Side-chain replacements in a minibinder against an archaeal thioredoxin family protein

The target was a thioredoxin family protein from a Candidatus Bathyarchaeota archaeon.

Target sequence: MTETIQTSSSVDKIEFKELRKTGNDLLARIVKDYGSVYVTSVTRDGCTGCEEQKPLYQELARKVGREHPGKTVFSNVHVHSEEGVYKESEEAKMVFHHVAYPTYMIHVKSRHGILEAYRAVYPKMEELERQITESYELADHYRKDTEKRLINSQ

Starting binder, 63 residues: MKKKKVEAEIEIYIDDGGNIREFDLYLKDDNGNKKFKRFIGDPDPEFVKEMAEYQIKRFLRLN

Folding the sequences together gives this model.
């Protein structure tokens, strides 16, 4: 009953309330390294579109991980609500600025911060894949930009 | 042959201390292509210029 032992191409599950406990700059807790493309879905309890896309997103992560090993990190930030209370959702919107669920975002790290290269609500997975593929050049560009600045600062 | 037009709009978000914390870049051309980029952090104005220039050049190359 063992799943594949390689987990680098899977979707990392993140509970928003646990992410919030890590302090300020919550997006920086996800978008850690230069040169990688970070793909994040934001989902909530009771979201039919989120449930519909979950297996498709997981399959996309596996496909991209095979085709572009080590270049992409997939995450899902899940937002809970209890008994119709939307406090956690309002807090998550202050962090990710999404207006609906599911929302997908693509980020790359650069000097001085984080570039959001793409965002969409309920996209087709082939469109998300296209945007991921286009973003590798961005990740490489801003990694090289940072390396150039470190060299010049010495 | 027609000249290619690109409209670029930058919204810059400045904190109470006068520091840039975020900027949004909106690009569109004559053919209906549109792109949006958002930057979050602590960019100085030279970085905003450099990123916008790169994204505009990239937008033109891809479309």
């Amino acid at each position: 009953m063992t799943e594949t032992i390689q987990t680098s191409s899977s979707v990392d599950k993140i509970e928003f309330k646990e992410l919030r406990k890590t302090g300020n700059d919550l997006l920086a807790r996800i978008v850690k390294d230069y040169g990688s493309v970070y793909v994040t879905s934001v989902t909530r309890d009771g979201c039919t579109g989120c449930e519909e896309q979950k297996p498709l997103y997981q399959e996309l992560a596996r496909k991209v991980g095979r085709e572009h090993p080590g270049k992409t990190v997939f995450s899902n930030v899940h937002v809970h609500s209890e008994e119709g209370v939307y406090k956690e959702s309002e807090e998550a919107k202050m962090v990710f600025h999404h207006v609906a669920y599911p929302t997908y975002m693509i980020h790359v790290k650069s000097r001085h911060g984080i570039l959001e290269a793409y965002r969409a609500v309920y996209p087709k997975m082939e469109e998300l894949e296209r945007q991921i593929t286009e973003s590798y050049e961005l990740a490489d560009h801003y990694r090289k930009d940072t390396e150039k600045r470190l060299i010049n600062s010495q | 042959m027609k000249k290619k037009k690109v409209e670029a709009e930058i919204e810059i978000y400045i904190d109470d201390g006068g520091n840039i914390r975020e900027f949004d870049l909106y690009l569109k051309d004559d053919n209906g292509n549109k792109k949006f980029k958002r930057f979050i952090g602590d960019p100085d104005p030279e970085f905003v210029k450099e990123m916008a220039e790169y994204q505009i050049k990239r937008f033109l190359r891809l479309n």

All structures and effects on binding described here came from computation, and none was measured in an experiment.

Step 1. Applied to the starting binder, which was the first reference, Phe39→Met was predicted to be highly detrimental to binding. Phe39, on the binder's third strand, had lain against target His112, Gly113, Ile114 and Leu115. Methionine kept the last three but lost His112, and the salt bridges from binder Glu50 to target Arg149 and from binder Arg58 to target Glu137 also disappeared. A flexible chain probably covered this stretch less well than a flat, rigid ring.

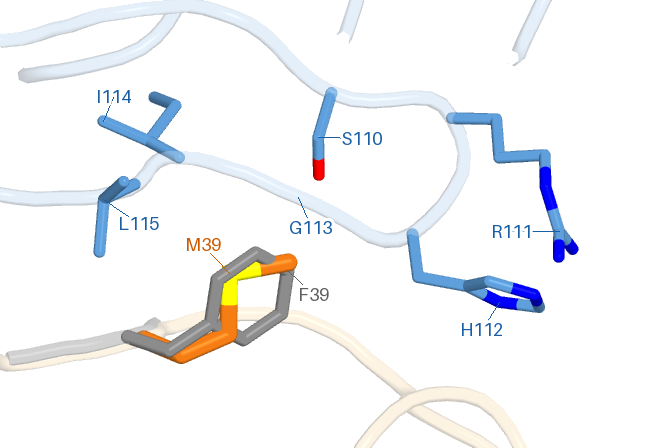
Phe39→Met beside target residues Ser110 to Leu115, with the old side chain gray, the new one orange and the target's residues blue. Each close-up shows one of several predicted models, with close polar atoms joined by dashes; only those that persist from model to model count as bonds in the text.

Step 2. With Phe47→Leu/Leu62→Met, binding was likely to be much poorer. Both positions lay in the binder's helix. Phe47 had reached target Arg111, His112 and Tyr142, whereas leucine reached only His112. Met62 picked up a contact with target Glu134 that Leu62 had lacked. Losing the ring's reach seemed the likelier cause, although the replacements were not tested separately.

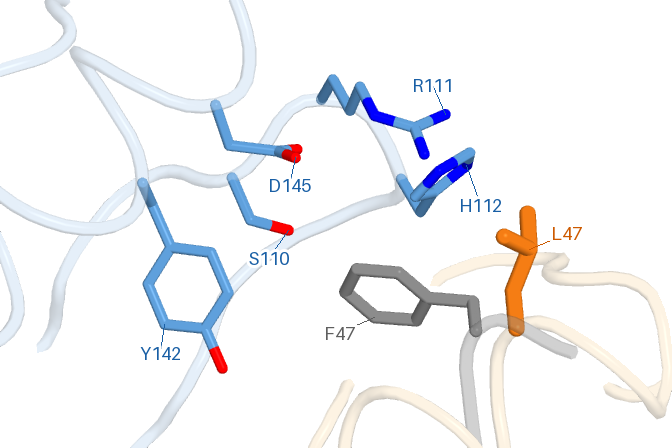
Phe47→Leu, shown with target Arg111, His112, Tyr142 and Asp145.

Step 3. The modelled interaction between the target and the Glu50→Gln/Met51→Tyr variant suffered badly. In the reference helix, Glu50 formed salt bridges with target Arg111 and Arg149, despite the nearby negative charge of target Asp145, and Met51 nestled against target Leu115 and Tyr142. The variant could not be placed reliably on the target. Removing the charge, crowding the methionine's site with a ring, or both could have been responsible.

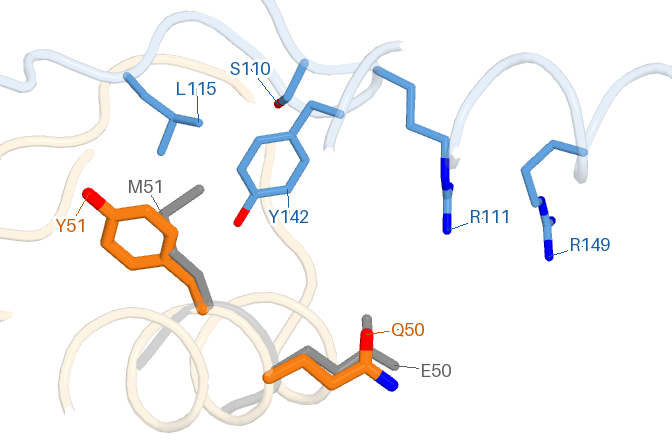
Glu50→Gln/Met51→Tyr, shown with target Arg111, Leu115, Tyr142 and Arg149.

Step 4. Arg58→Phe made predicted binding stronger. From the binder's helix, Arg58 had made a hydrogen bond to the backbone of target Glu134, a salt bridge with Glu137 and a nonpolar contact with Leu138. Phenylalanine gave up both polar interactions and rested against all three residues. Binder Lys35 also gained a hydrogen bond to target Gln131, and binder Leu62 settled against Glu134. Glutamates have nonpolar stems, so covering these and the leucine with a ring was plausibly worth more than an exposed ion pair. This variant became the reference.

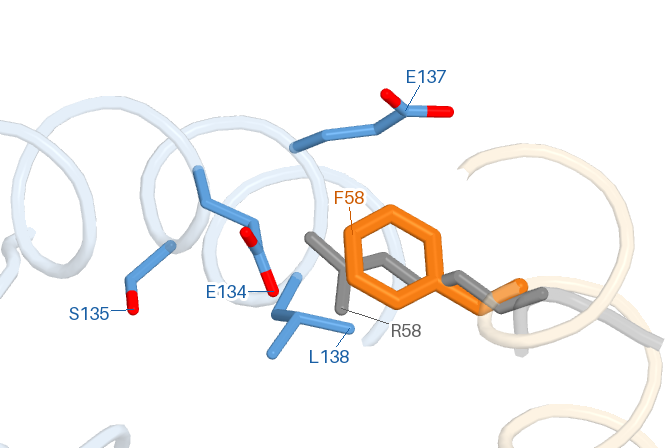
Arg58→Phe, shown with target Glu134, Ser135, Glu137 and Leu138.

Step 5. Applied to the new reference, Arg38→Leu was predicted to be very damaging to binding. Arg38, on the third strand, shared a backbone hydrogen bond with target Glu116, while its charge sat near that of target Arg119. Removing this apparent repulsion might have looked helpful, but the leucine variant had no dependable bound arrangement. Since leucine can make the same backbone bond, these contacts did not explain the loss.

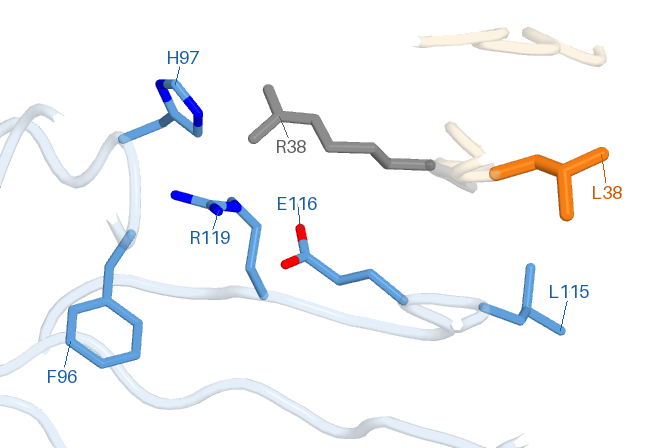
Arg38→Leu, with the variant laid onto the earlier design's pose, beside target Phe96, His97, Glu116 and Arg119.

Step 6. With Asn63→His, binding was likely to be comparable. Neither side chain at this position, the binder's last, made lasting contact with the target, which fitted the lack of effect. The reference kept Asn63.

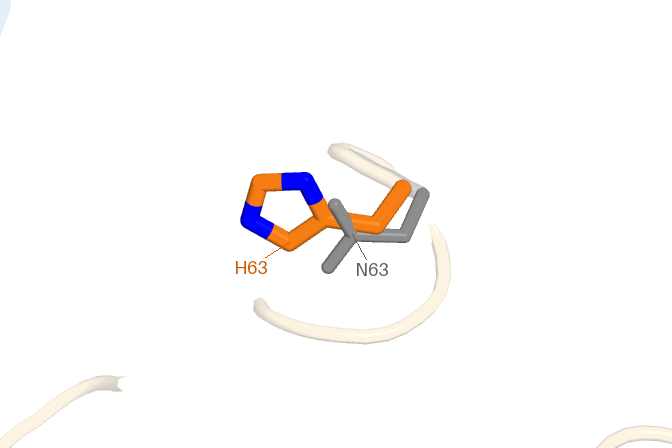
Asn63→His, with no target residue close enough to be drawn.

Step 7. The computed interaction between the target and the Phe47→Val/Glu50→Asp variant suffered severely. Valine at this helix position still touched target His112 but no longer Arg111. Aspartate kept the negative charge yet made neither of Glu50's salt bridges to target Arg111 and Arg149. Both replacements shortened a side chain and both let go of Arg111, suggesting that reach mattered here, though the blame could not be divided.

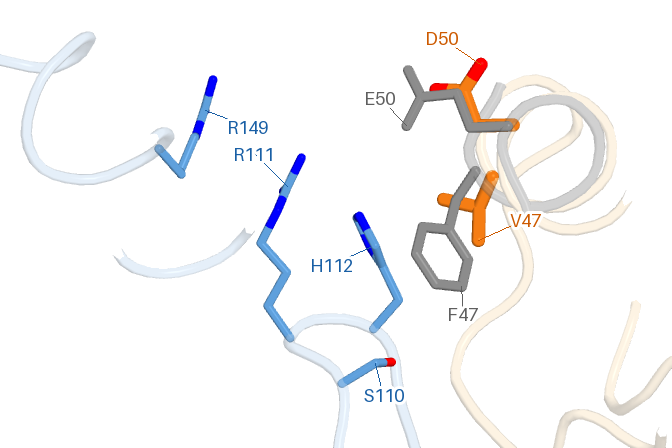
Phe47→Val/Glu50→Asp, shown with target Arg111, His112 and Arg149.

Step 8. Gly17→Lys/Gln55→Leu made predicted binding much weaker. Position 17, in a binder loop, stayed clear of the target either way. In the helix, Leu55 traded glutamine's hydrogen bond to target Tyr142 for a contact with Leu115. Binder Arg38 gained contact and a hydrogen bond with target His97, and Phe47 touched Tyr142, but binder Lys35 lost its links to Gln131 and Glu134, and Phe39 lost Ile114. The missing bond to Tyr142 may have mattered, as may the loss of a flexible glycine from the loop.

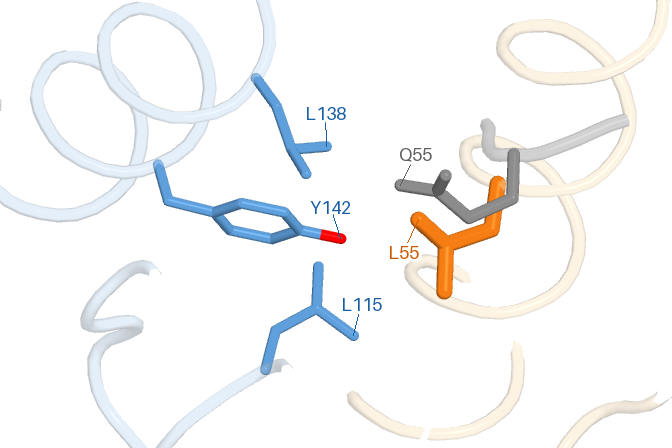
Gln55→Leu, shown with target Leu115, Leu138 and Tyr142.

Step 9. Applied to the reference, Phe39→Ile/Tyr54→Lys was predicted to harm binding greatly. Phe39 in this reference touched target Ser110 as well as His112 through Leu115, and Tyr54, in the helix, leaned on target Leu138 and His141. With both rings gone, no trustworthy complex emerged. Two broad contact surfaces had been changed at once, so this step could not show which mattered more.

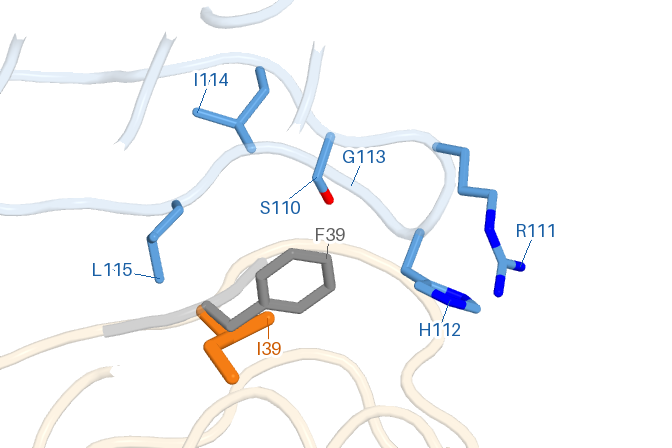
Phe39→Ile beside target residues Ser110 to Leu115.

Step 10. With Lys37→Ala/Phe39→Tyr, both on the third strand, binding was likely to be far poorer. Lys37 had lain against target Ala117 and hydrogen bonded to its backbone, while alanine only grazed Leu115 and Glu116. Tyr39 made hydrogen bonds to the backbone of target His112 and Gly113 and still lay against them, but lost Ser110, Ile114 and Leu115. Binder Arg38 gained a salt bridge with target Glu116 and Phe47 touched Tyr142, while the Lys35 bridge to Glu134 and the Gln55 bond to Tyr142 vanished. The new polar contacts apparently did not repay the lost ones, though either replacement could have been at fault.

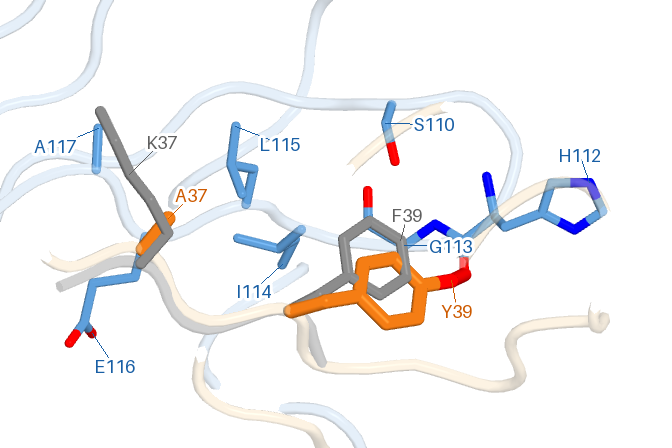
Lys37→Ala/Phe39→Tyr beside target Ser110 and His112 to Ala117.

Step 11. The predicted interaction between the target and the Arg38→Asp variant suffered heavily. On paper, aspartate turned the repulsion from target Arg119 into an attraction, yet the model found no convincing way to seat the binder. It also put a negative charge beside target Glu116. With leucine having fared badly too, arginine's length or positive charge seemed to offer something beyond the backbone bond.

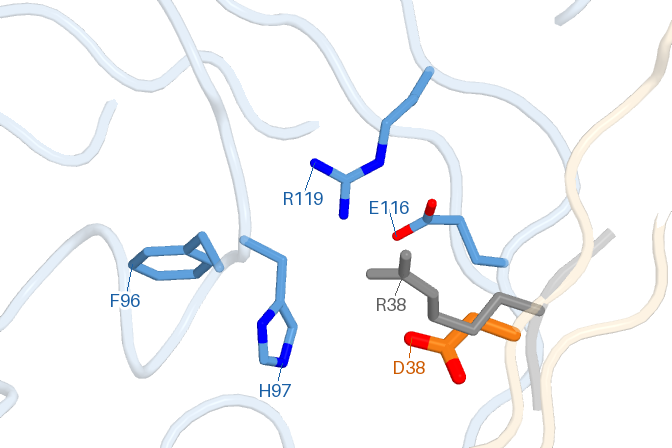
Arg38→Asp, shown with target Phe96, His97, Glu116 and Arg119.

Step 12. Asp42→Gln made predicted binding weaker, though less drastically than the preceding replacement. This residue, in the loop after the third strand, kept its backbone hydrogen bond with target His112, so the contacts offered no explanation. The short, acidic side chain may have helped shape the loop or suited the basic target surface nearby.

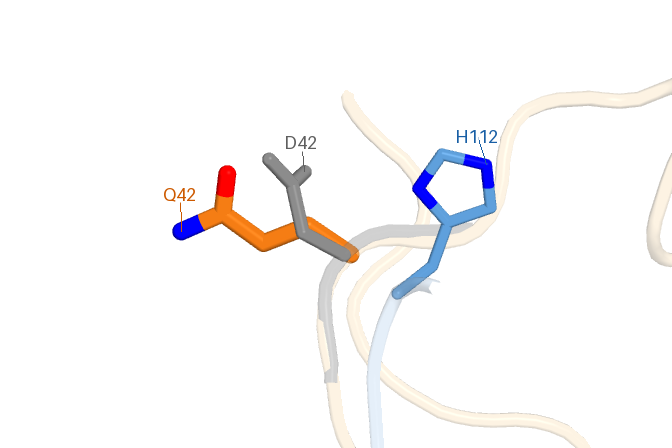
Asp42→Gln, shown with target His112.

Step 13. Applied alone, Tyr54→Lys was predicted to be highly detrimental to binding. The ring had covered target Leu138 and His141, and without it the binder's position became uncertain. A slender, charged chain was presumably a poor substitute on that patch. This replacement could thus have accounted for step 9 by itself, leaving the effect of Ile39 unknown.

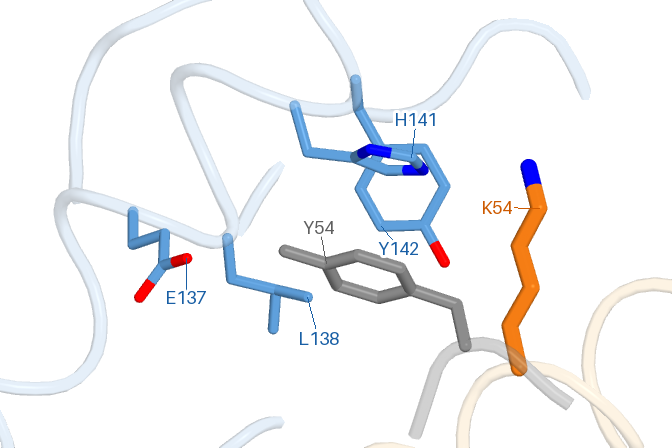
Tyr54→Lys, shown with target Glu137, Leu138, His141 and Tyr142.

Step 14. With Asp42→Arg/Arg61→His, binding was likely to be much poorer. In the reference, Asp42 made the backbone bond with target His112, and Arg61, near the end of the helix, formed a salt bridge with target Glu137. The variant gave no reliable complex. A shorter, mostly neutral histidine would struggle to keep that bridge, and position 42 had already proved sensitive, so both may have contributed.

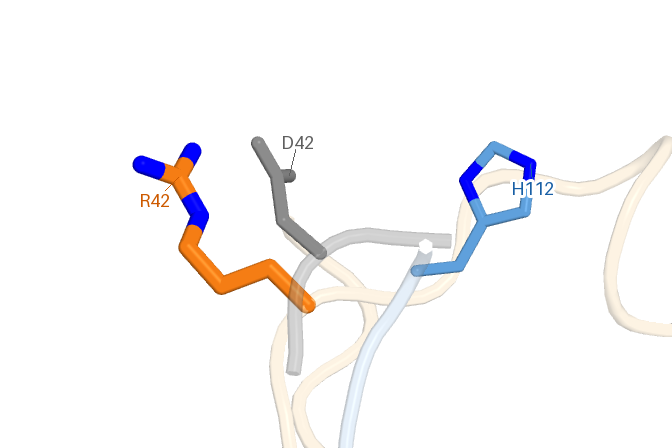
Asp42→Arg, shown with target His112.

Step 15. The modelled interaction between the target and the Gln55→Tyr variant suffered greatly. Gln55 had hydrogen bonded to target Tyr142, close to Leu115 and Leu138, and the tyrosine variant could not be positioned with any certainty. Together with the leucine in step 8, this suggested that the site needed a modestly sized polar group that could meet Tyr142 at the proper distance.

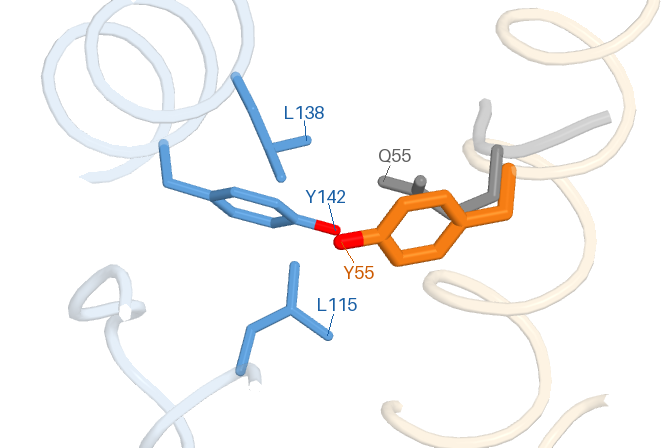
Gln55→Tyr, shown with target Leu115, Leu138 and Tyr142.

Step 16. Phe39→Gln made predicted binding far weaker. The ring's contacts along target Ser110 and His112 through Leu115 gave way to a complex too uncertain to interpret. A flexible, polar amide probably could not supply the flat nonpolar face of phenylalanine, in keeping with the poor showing of every other variant at this position.

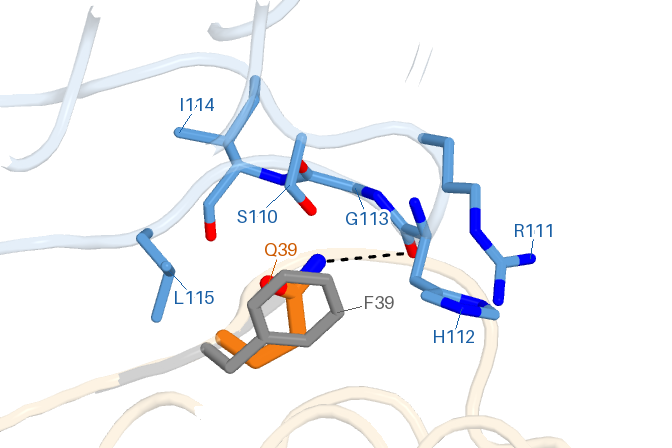
Phe39→Gln beside target residues Ser110 to Leu115.

Step 17. Applied to the reference, Phe36→His/Lys37→Tyr was predicted to be beneficial for binding. On the third strand, position 36 only brushed target Glu116 and Ala117, before and after. Tyr37 gave up lysine's hydrogen bond to the backbone of target Ala117 but lay against both Ala117 and Leu115. Binder Lys35 took over bonding to that backbone while losing its salt bridge with Glu134, and binder Arg38 came to rest against target His97. Wider nonpolar coverage by Tyr37 was a plausible reason, but neither replacement was tested alone. Both were carried forward.

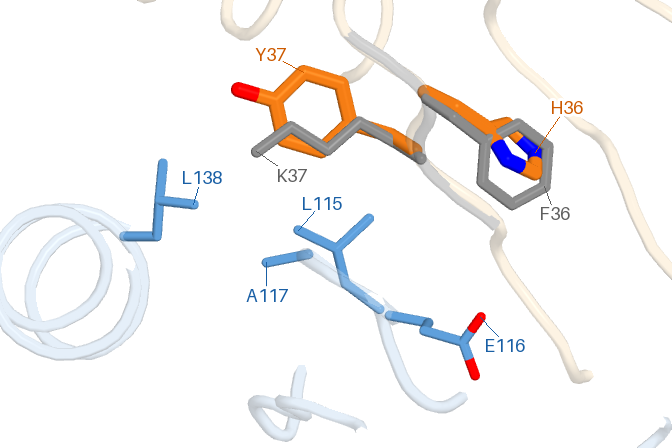
Phe36→His/Lys37→Tyr, shown with target Leu115, Glu116, Ala117 and Leu138.

The best design overall carried Phe36→His/Lys37→Tyr/Arg58→Phe. It was predicted to bind far better than the starting binder, and its interface was modelled with confidence.

Final binder: MKKKKVEAEIEIYIDDGGNIREFDLYLKDDNGNKKHYRFIGDPDPEFVKEMAEYQIKFFLRLN

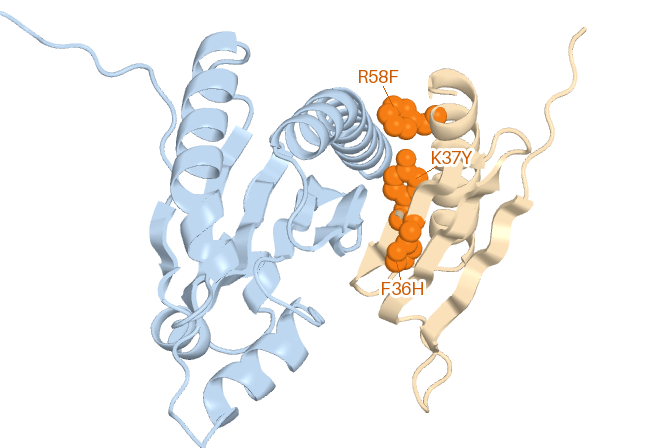
The whole final complex, with the target pale blue, the binder pale orange and the side chains that differ from the start as orange spheres.

For this target, the predictions favored a binder strand running along target His112 to Ala117, held by backbone hydrogen bonds from binder positions 38, 40 and 42. Along that stretch they favored phenylalanine at 39, aspartate at 42 and arginine at 38, which in the final model hydrogen bonded to target His97. Tyr37, introduced together with His36, added coverage of target Leu115, and Lys35 bonded to target Ala117 and Gln131.

On the binder's helix, they favored aromatic rings at 54, against target Leu138 and His141, and at 58, against Glu134, Glu137 and Leu138. Glutamine at 55 supplied a hydrogen bond to target Tyr142. Four more residues looked worth keeping, although they were only changed in pairs: Phe47 against target Arg111 and His112, Glu50 reaching Arg111 and Arg149, Met51 against Leu115 and Tyr142, and Arg61 paired with Glu137.

The predictions argued against swapping the interface rings for smaller or more flexible side chains, shortening or neutralizing Glu50, putting a bulky ring at 55, or removing Arg38 merely because a like charge lay nearby. They also gave no reason to prize polar contacts for their own sake, since both improved designs had traded some for broader contact by an aromatic ring.